The target was a DUF721 domain-containing protein from Candidatus Uhrbacteria, possibly a single domain of it: MALSSIKSLLTRALTQHGIAGGVEAAQAIAAMEEEIEKRWGEDGRRGITVKYFKNGAIAVSCTSSVWAQEIQLKGKEILEAVRENLGNKVEIERVRFVA

The starting design was a 94-residue minibinder: SLLSRFGNSPASQRSQAHMLRQLKSAHRELPGGTTEASADRGLRILRRRLRHAERMARRDPERRVAYEIMATIFREVIAESERQQRAARRAAAA

Folding the sequences together gives this model.
């Protein structure tokens, strides 16, 4: 049998322990945070908190309805940028607003 | 799943995120080749990261769970890589 690369062995271990999806979630959260900062700077980072990524949804919490409205108006554009940042390898369907 | 060892508090979630970033960093550092030299280099990298995780599990109680999980994963990968190398050497000698 041929040797597996040590890189692929790590990937298998992450998958076997149910961690591979957690890596994608962390990547999606970071990409969303980056996109918020690009568009609205520190004010956006304070007003919009990215909480989690699950079931195709990036969950955000907003400090005011003004921030929620900004996300609603630009949601499609923002998600397209996030998907592109991740090489279109992570399925991101929508933004979800949470407390 | 090993992720269930993290609680739901913000501190636990930050610790989980830290672990996931470190695992991605380790993956990026590891060689992708299948040669014995690549395996040896990867083992040196993982043994170094394992020693760090074991040390930090003792020194950083806030992130202890994260470091323990990383150590568990690194030990498994090291053991499997060593096992595959031994099997490959036996096959080549036959």
């Amino acid at each position: 049998m041929a040797l597996s690369s040590i890189k692929s062995l790590l990937t298998r271990a992450l998958t076997q322990h149910g961690i591979a999806g957690g890596v994608e979630a962390a990547q999606a959260i970071a990409a969303m945070e980056e996109e918020i900062e690009k568009r609205w700077g520190e004010d956006g980072r304070r007003g919009i908190t990215v909480k989690y990524f699950k079931n195709g949804a990036i969950a955000v919490s907003c400090t005011s309805s003004v921030w929620a409205q900004e996300i609603q108006l630009k949601g499609k554009e923002i998600l397209e940028a996030v998907r592109e940042n991740l090489g279109n390898k992570v399925e991101i369907e929508r933004v979800r607003f949470v407390a | 799943s090993l992720l269930s060892r993290f609680g739901n508090s913000p501190a636990s979630q930050r610790s989980q995120a830290h672990m996931l970033r470190q695992l991605k960093s380790a993956h990026r550092e590891l060689p992708g080749g299948t040669t014995e030299a690549s395996a040896d280099r990867g083992l040196r990298i993982l043994r170094r990261r394992l020693r760090h995780a074991e040390r930090m599990a003792r020194r950083d109680p806030e992130r202890r769970v994260a470091y323990e999980i990383m150590a568990t994963i690194f030990r498994e990968v090291i053991a499997e890589s060593e096992r595959q190398q031994r099997a490959a050497r036996r096959a080549a000698a036959a």

The starting site lay along the target's N-terminal region, where Ile6, Leu9, Leu10, Leu14 and Ile19 offered hydrophobic surface and Lys7, Thr11 and His17 offered hydrogen bonds. All structures and outcomes here were predicted by a computational model, not measured in an experiment. Each mutant was built on, and compared with, the best design so far, called the working design.

The first mutant, A26W with L30D and T34L, scored below the starting design. Binder Leu30 had rested against target Ile6, Lys7 and Leu10, whereas aspartate kept only Lys7, and the new Trp26 found no stable partner. Binder Pro31 and Leu43 also left target Ile6. A charge beside this hydrophobic patch may have been unfavorable, though it was not tested alone.

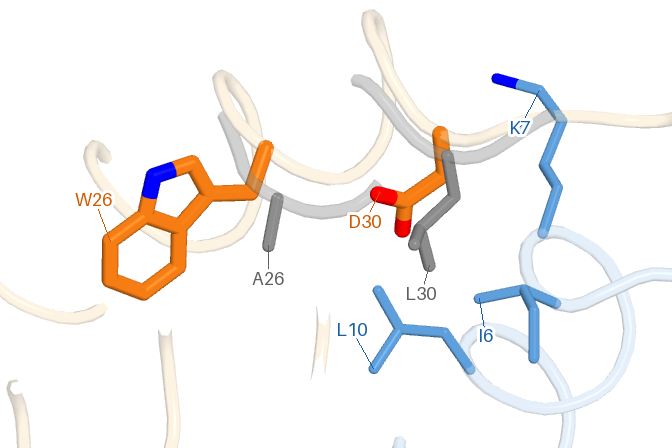
L30D and A26W near target Ile6, Lys7 and Leu10, with the old binder overlaid on the new pose, old side chains gray, new ones orange and target residues blue. Dashes in these pictures mark polar contacts in a single prediction; the text counts only contacts that most of the models share.

L3F with H27F was predicted to destabilize the complex. Binder Phe3 kept target Ile19 and added Gly22. Phe27 lay against target Lys7 and Leu10 as histidine had, but its nonpolar ring could not hydrogen-bond to Thr11. Binder Ser1, Leu30 and Pro31 lost contacts too, leaving the cause uncertain.

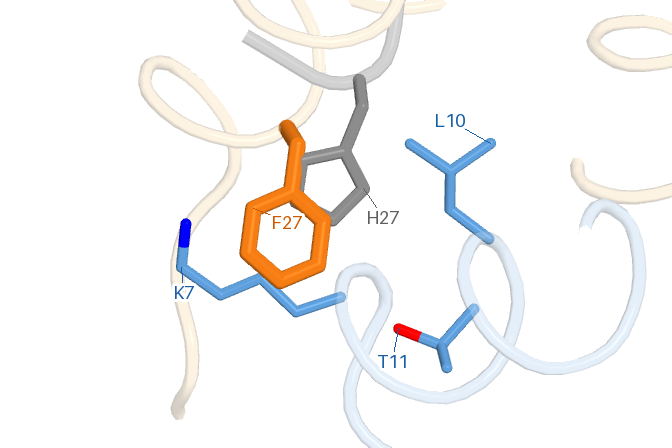
H27F with target Lys7, Leu10 and Thr11.

Pairing S1D with I73V also scored below the starting design. Binder Asp1 lost the serine's hydrogen bond to the backbone of target His17. Binder Ile73 had packed against target Leu14 and Ile19, which valine only grazed, so it was probably too short for that surface.

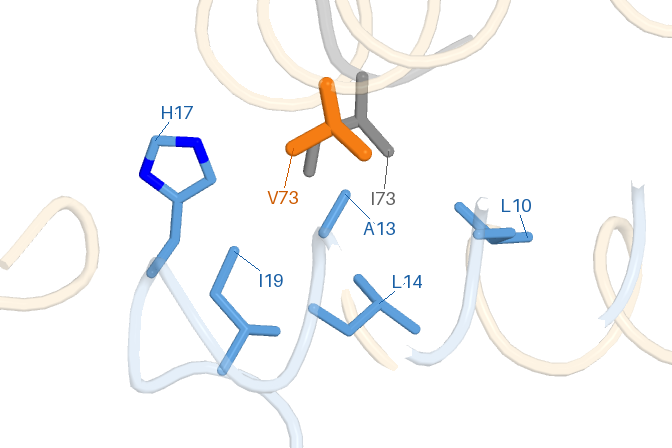
I73V among target Leu10, Ala13, Leu14, His17 and Ile19.

The combination of L2G, L23H and Q84A scored far below, and the model could not place the binder reliably. Binder Leu2 had contacted target His17 and Ile19, Leu23 had met target Leu14, and Gln84 had hydrogen-bonded to the backbone of target Ser4. Altering three separate footholds at once may have been too much.

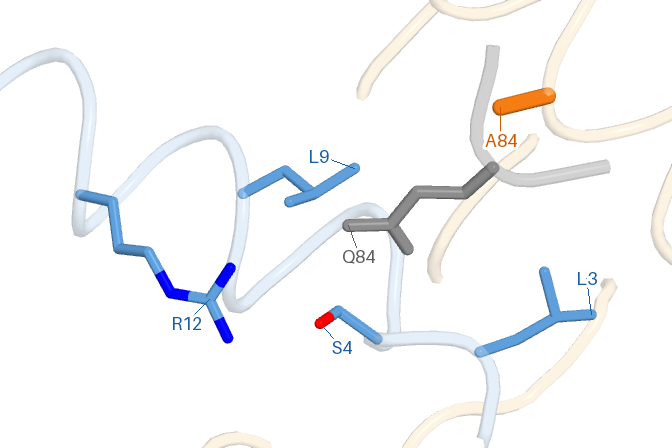
Q84A near target Leu3, Ser4, Leu9 and Arg12, with the mutant overlaid on the earlier pose.

L20S and E36I left the score about level. Binder Leu20 had covered target Gly22, Val23 and Ala26; serine instead hydrogen-bonded to the Val23 backbone and touched Gln27. Binder Ile36 gained packing against target Leu3, while binder Ser1 and Gln84 each lost a contact, so gains and losses may have cancelled.

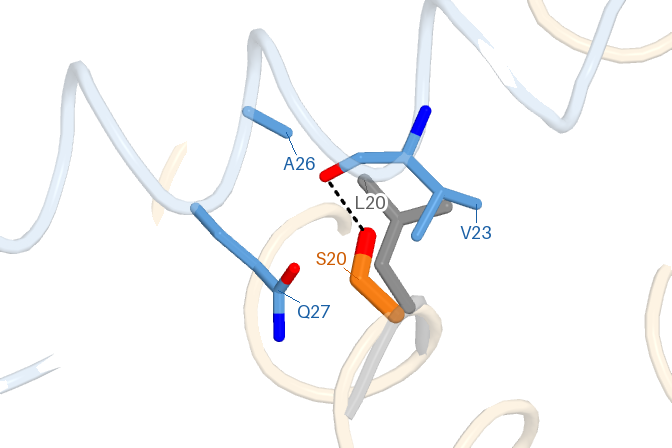
L20S with target Val23, Ala26 and Gln27, the old binder overlaid on the new pose.

Little changed in the prediction with T34V and T35S. Valine, similar in shape to threonine, preserved binder position 34's contacts with target Leu3 and Ser5, and position 35 gave up only a marginal one. The hydroxyl of Thr34 appeared dispensable.

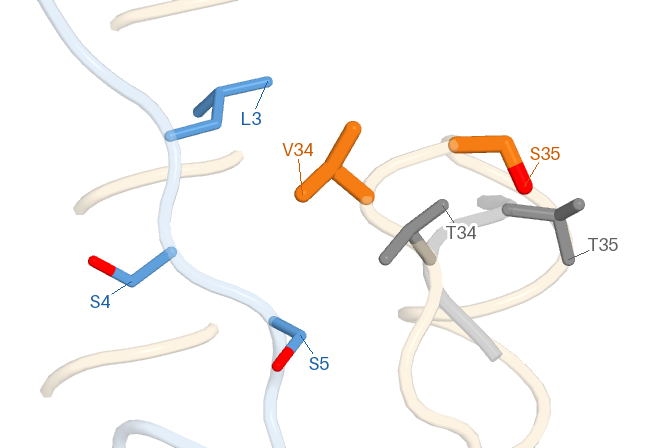
T34V and T35S beside target Leu3, Ser4 and Ser5.

H27T with E76Q scored on a par with the starting design. Binder Thr27 kept only the backbone hydrogen bond to target Lys7, while Gln76 retained the bond to target His17 and added one to target Gln16. Unless that addition compensated, the histidine's bond to target Thr11 mattered little, which weakened it as an explanation for the Phe27 mutant.

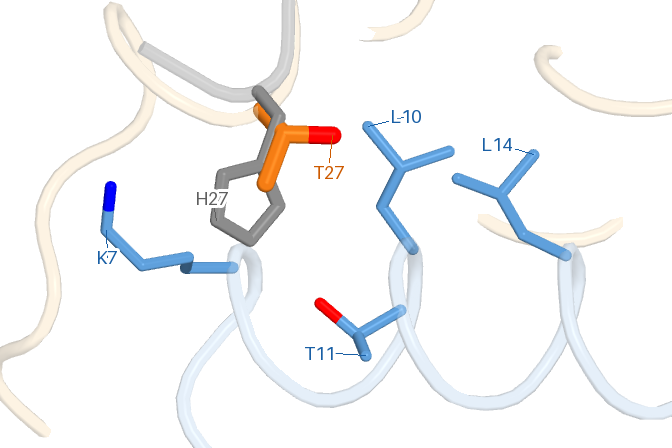
H27T with target Lys7, Leu10, Thr11 and Leu14.

The mutant carrying L20Y, E36K and I73L was likewise neutral. Binder Tyr20 traded target Ala26 for Ile19, and Lys36 remained peripheral. Leu73 packed against target Ala13, His17 and Ile19, suggesting that leucine supplied the reach valine had lacked.

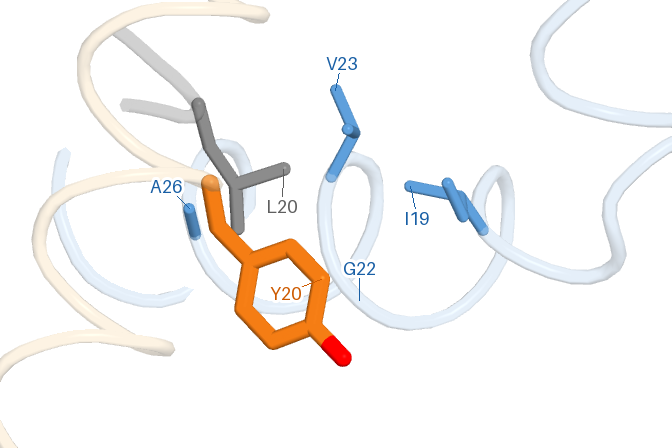
L20Y with target Ile19, Gly22, Val23 and Ala26.

S1H together with L30G was predicted to stabilize the complex, and this mutant became the working design. The local contacts did not explain the gain. Binder His1 lost the hydrogen bond to target His17, and Gly30 gave up the leucine's packing against target Ile6, Lys7 and Leu10. Its backbone still bonded to Lys7, now joined by that of binder Arg28. Glycine may have let the loop after the first helix settle more comfortably, but the two mutations were not separated.

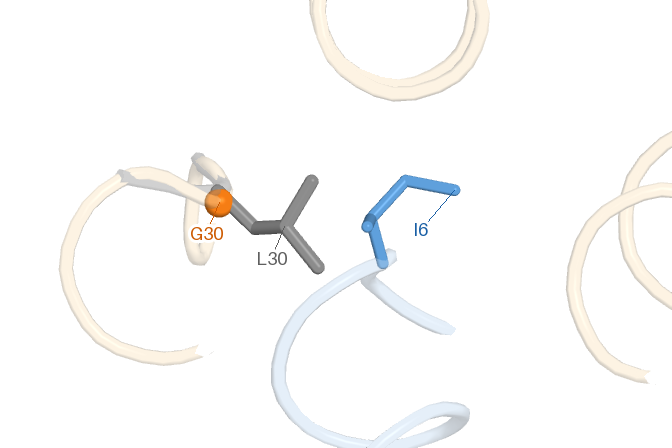
L30G near target Ile6, with the old binder overlaid on the new pose.

Introducing Q16D and A91L gave a score far below the new working design. Binder Gln16 had hydrogen-bonded to the backbone of target Val23 and lain against Val23 and Ala26. Aspartate, shorter and unable to donate that bond, barely reached Ala26. Leu91 gained contact with target Met1, leaving position 16 the likelier cause.

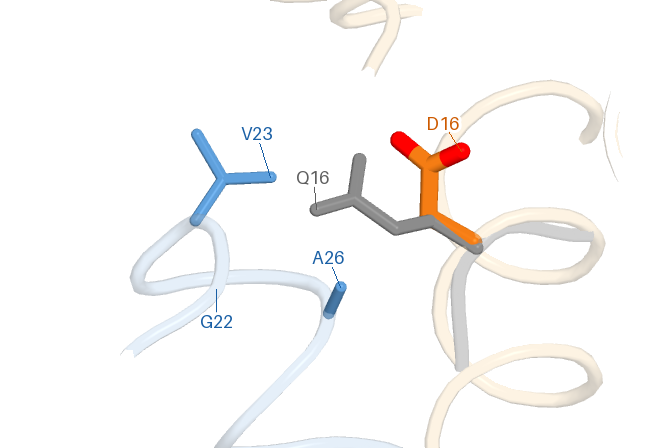
Q16D with target Gly22, Val23 and Ala26.

H1S, L20Y and G30L, which restored both starting residues alongside the tyrosine, were predicted to destabilize the complex. Binder Leu30 recovered its packing, and Tyr20 shifted from target Ala26 and Gln27 toward Ile19 and Val23. However, binder Pro10 left target Tyr52, and Gln13 lost target Ala25 and the Phe53 backbone. Those contacts farther along the target may have been worth more than the leucine's.

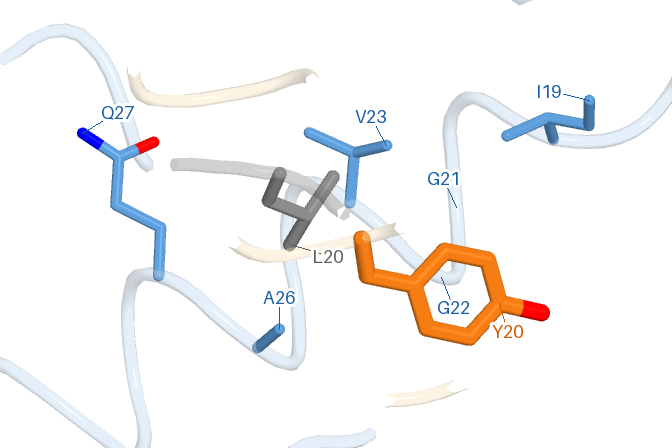
L20Y with target Ile19, Gly21, Gly22, Val23, Ala26 and Gln27.

With L2V and R21Q, the score fell far below the working design. Binder Val2 kept target His17 and added Ile19. Binder Arg21 had formed salt bridges with target Glu33 and Glu37, despite the like charge of target Arg45 nearby. Glutamine hydrogen-bonded to Glu33 and the Ala30 backbone but could not pair charges, which probably accounted for much of the drop.

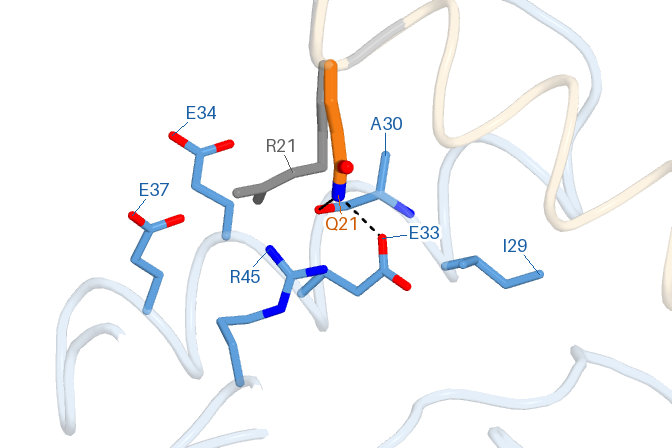
R21Q with target Ile29, Ala30, Glu33, Glu34, Glu37 and Arg45.

The triple mutant L2K, G32A and L43Q scored above the working design and replaced it. Binder Lys2 made a backbone-to-backbone hydrogen bond with target His17 and packed against both His17 and Ile19, plausibly through its long aliphatic stem. Ala32 brought a methyl group against target Lys7, while Gln43, like the leucine, only brushed target Ile6. Binder Leu3 and Thr34 also gained contacts, and no single mutation could be credited.

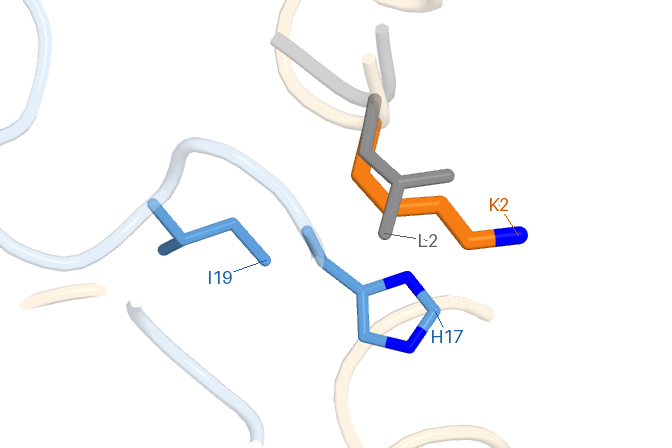
L2K beside target His17 and Ile19.

G42A, Q43H and A91S together were predicted to destabilize the complex. Binder Ala42 and Val77 gained packing against target Ile6, and positions 43 and 91 stayed marginal. The only loss was between binder Lys2 and target Ile19, so the contacts gave no clear reason for the decline.

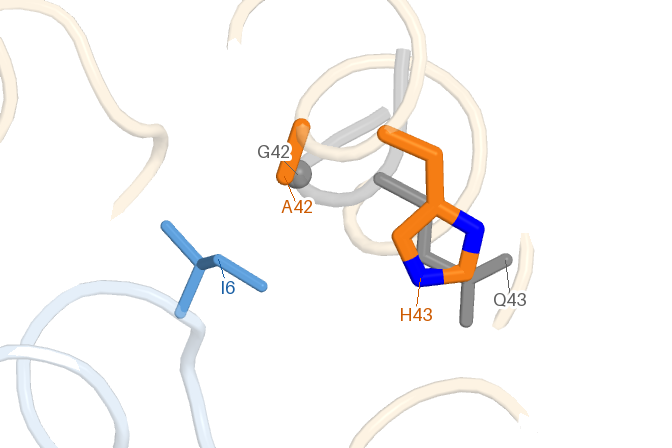
G42A and Q43H near target Ile6.

A mutant combining P10G, K24R and R28K scored below the working design. Both basic swaps preserved their interactions, binder position 24 through a salt bridge to target Glu34 and position 28 through a backbone bond to target Lys7. Gly10 lost most of the proline's contact with target Tyr52, pointing to the missing ring, or added flexibility, as the probable cost.

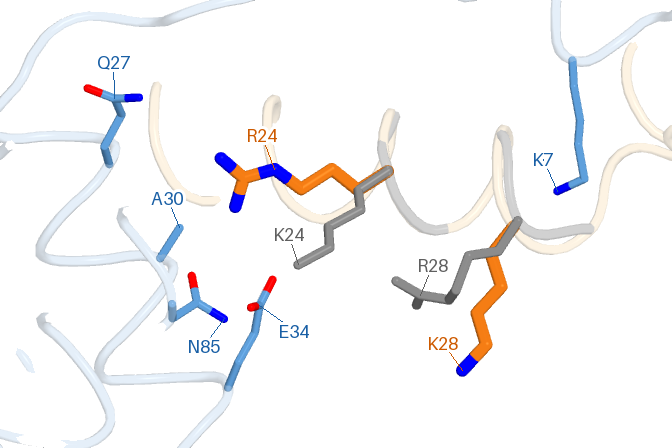
K24R and R28K with target Lys7, Gln27, Ala30, Glu34 and Asn85.

Q13F with Q84N was predicted to destabilize the complex severely. Binder Phe13 touched target Lys51 but gave up the glutamine's contact with Ala25 and its hydrogen bond to the Phe53 backbone. Asn84, one methylene shorter than glutamine, lost the bonds to both backbone and side chain of target Ser4. Binder Lys2 and Leu3 also lost contacts, and either mutation could have been responsible.

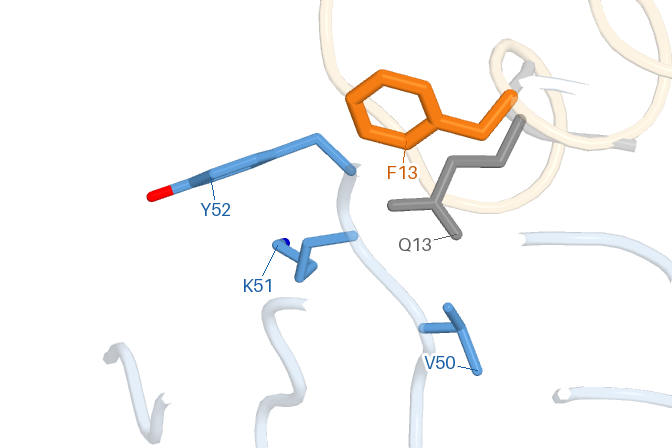
Q13F with target Val50, Lys51 and Tyr52, the old binder overlaid on the new pose.

L20N, T34L and Q84V scored far below the working design and yielded no trustworthy binding pose. Binder Leu20 had covered target Gly22, Ala26 and Gln27, and Thr34 had met target Leu3. Since positions 20 and 34 had accepted other residues in the starting design, suspicion fell on Val84, whose side chain could not hydrogen-bond to target Ser4.

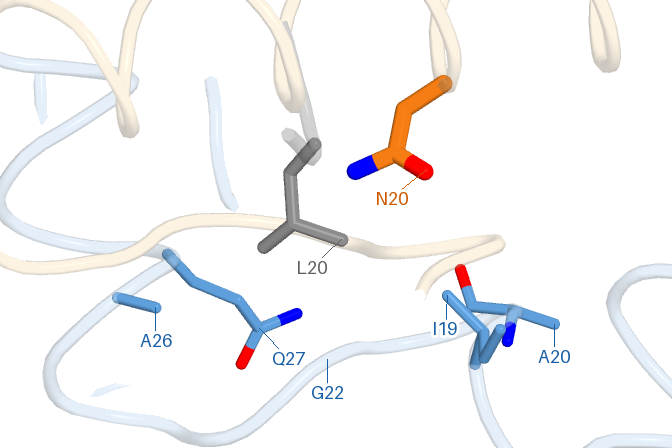
L20N near target Ile19, Ala20, Gly22, Ala26 and Gln27, with the mutant overlaid on the earlier pose.

The set Q13G, R21V and R28M also fell far below, with the binder's position left uncertain. It removed the binder side chains that had bonded to the backbone of target Phe53 and paired with target Glu33 and Glu37. Binder Arg28 had bonded through its backbone, so methionine there seemed the least likely cause.

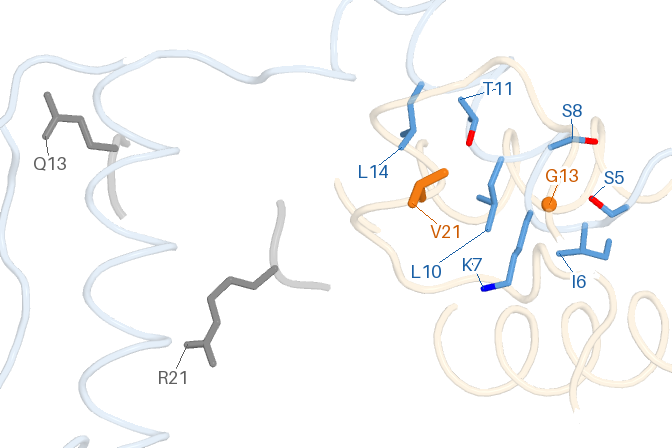
R21V and Q13G, with the mutant overlaid on the earlier pose and target Ser5, Ile6, Lys7, Ser8, Leu10, Thr11 and Leu14 drawn.

For R21A with A92N, the model predicted a large destabilization. Binder Ala21 lost both salt bridges and all packing against target Ala30, Glu33 and Glu34. Position 92 had no lasting target contact before or after, making this the clearest evidence for the arginine's importance.

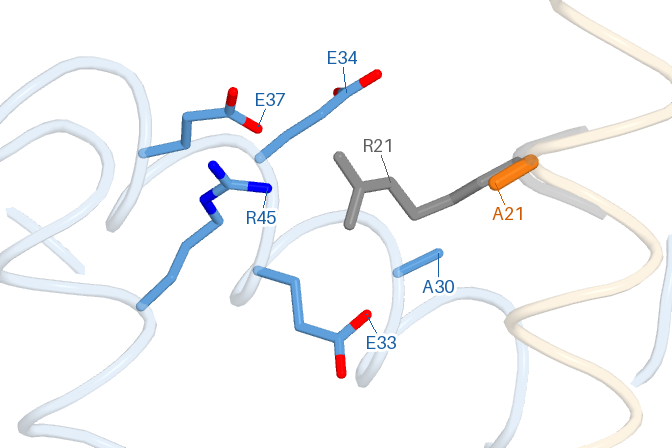
R21A with target Ala30, Glu33, Glu34, Glu37 and Arg45.

The best design overall carried S1H, L2K, L30G, G32A and L43Q, and scored far above the start with a confidently predicted interface: HKLSRFGNSPASQRSQAHMLRQLKSAHREGPAGTTEASADRGQRILRRRLRHAERMARRDPERRVAYEIMATIFREVIAESERQQRAARRAAAA

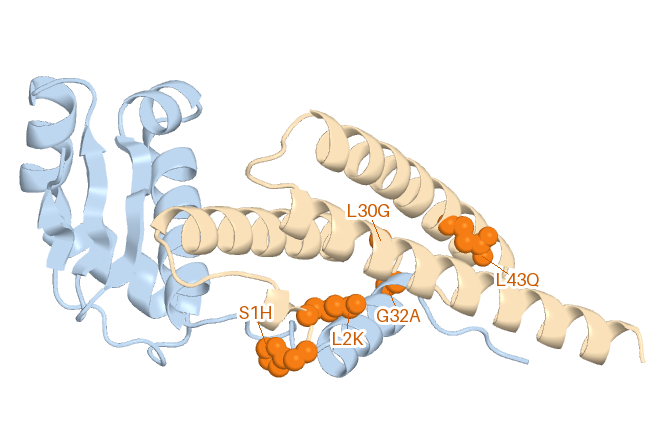
The final complex, with the target pale blue, the binder pale orange and side chains that differ from the start as orange spheres.

The predictions favored a binder that held the target's N-terminal region while its first helix reached the acidic patch and strand beyond. The strongest case was for a long, positive side chain at binder position 21, facing target Glu33 and Glu37, with a basic residue at 24 for Glu34. Glutamines at binder positions 13, 16 and 84 had the reach to hydrogen-bond to the target backbone at Phe53, Val23 and Ser4. Every mutant that replaced Arg21 or one of these glutamines scored far lower, although each carried other mutations too.

The favored nonpolar contacts were binder Pro10 against target Tyr52, Leu23 against target Leu14, and isoleucine or leucine at 73 against target Ile19. Near target Lys7, the predictions preferred a loop with Gly30 and Ala32, and near target His17 and Ile19, an N-terminus with His1 and Lys2, though these gains came in combination. Binder positions 20, 34 and 36 tolerated some variety. The changes to avoid were neutralizing position 21, shortening the glutamines or making them nonpolar, and probably trimming positions 10 and 73. Extra packing around target Ile6 did not by itself signal a better predicted complex.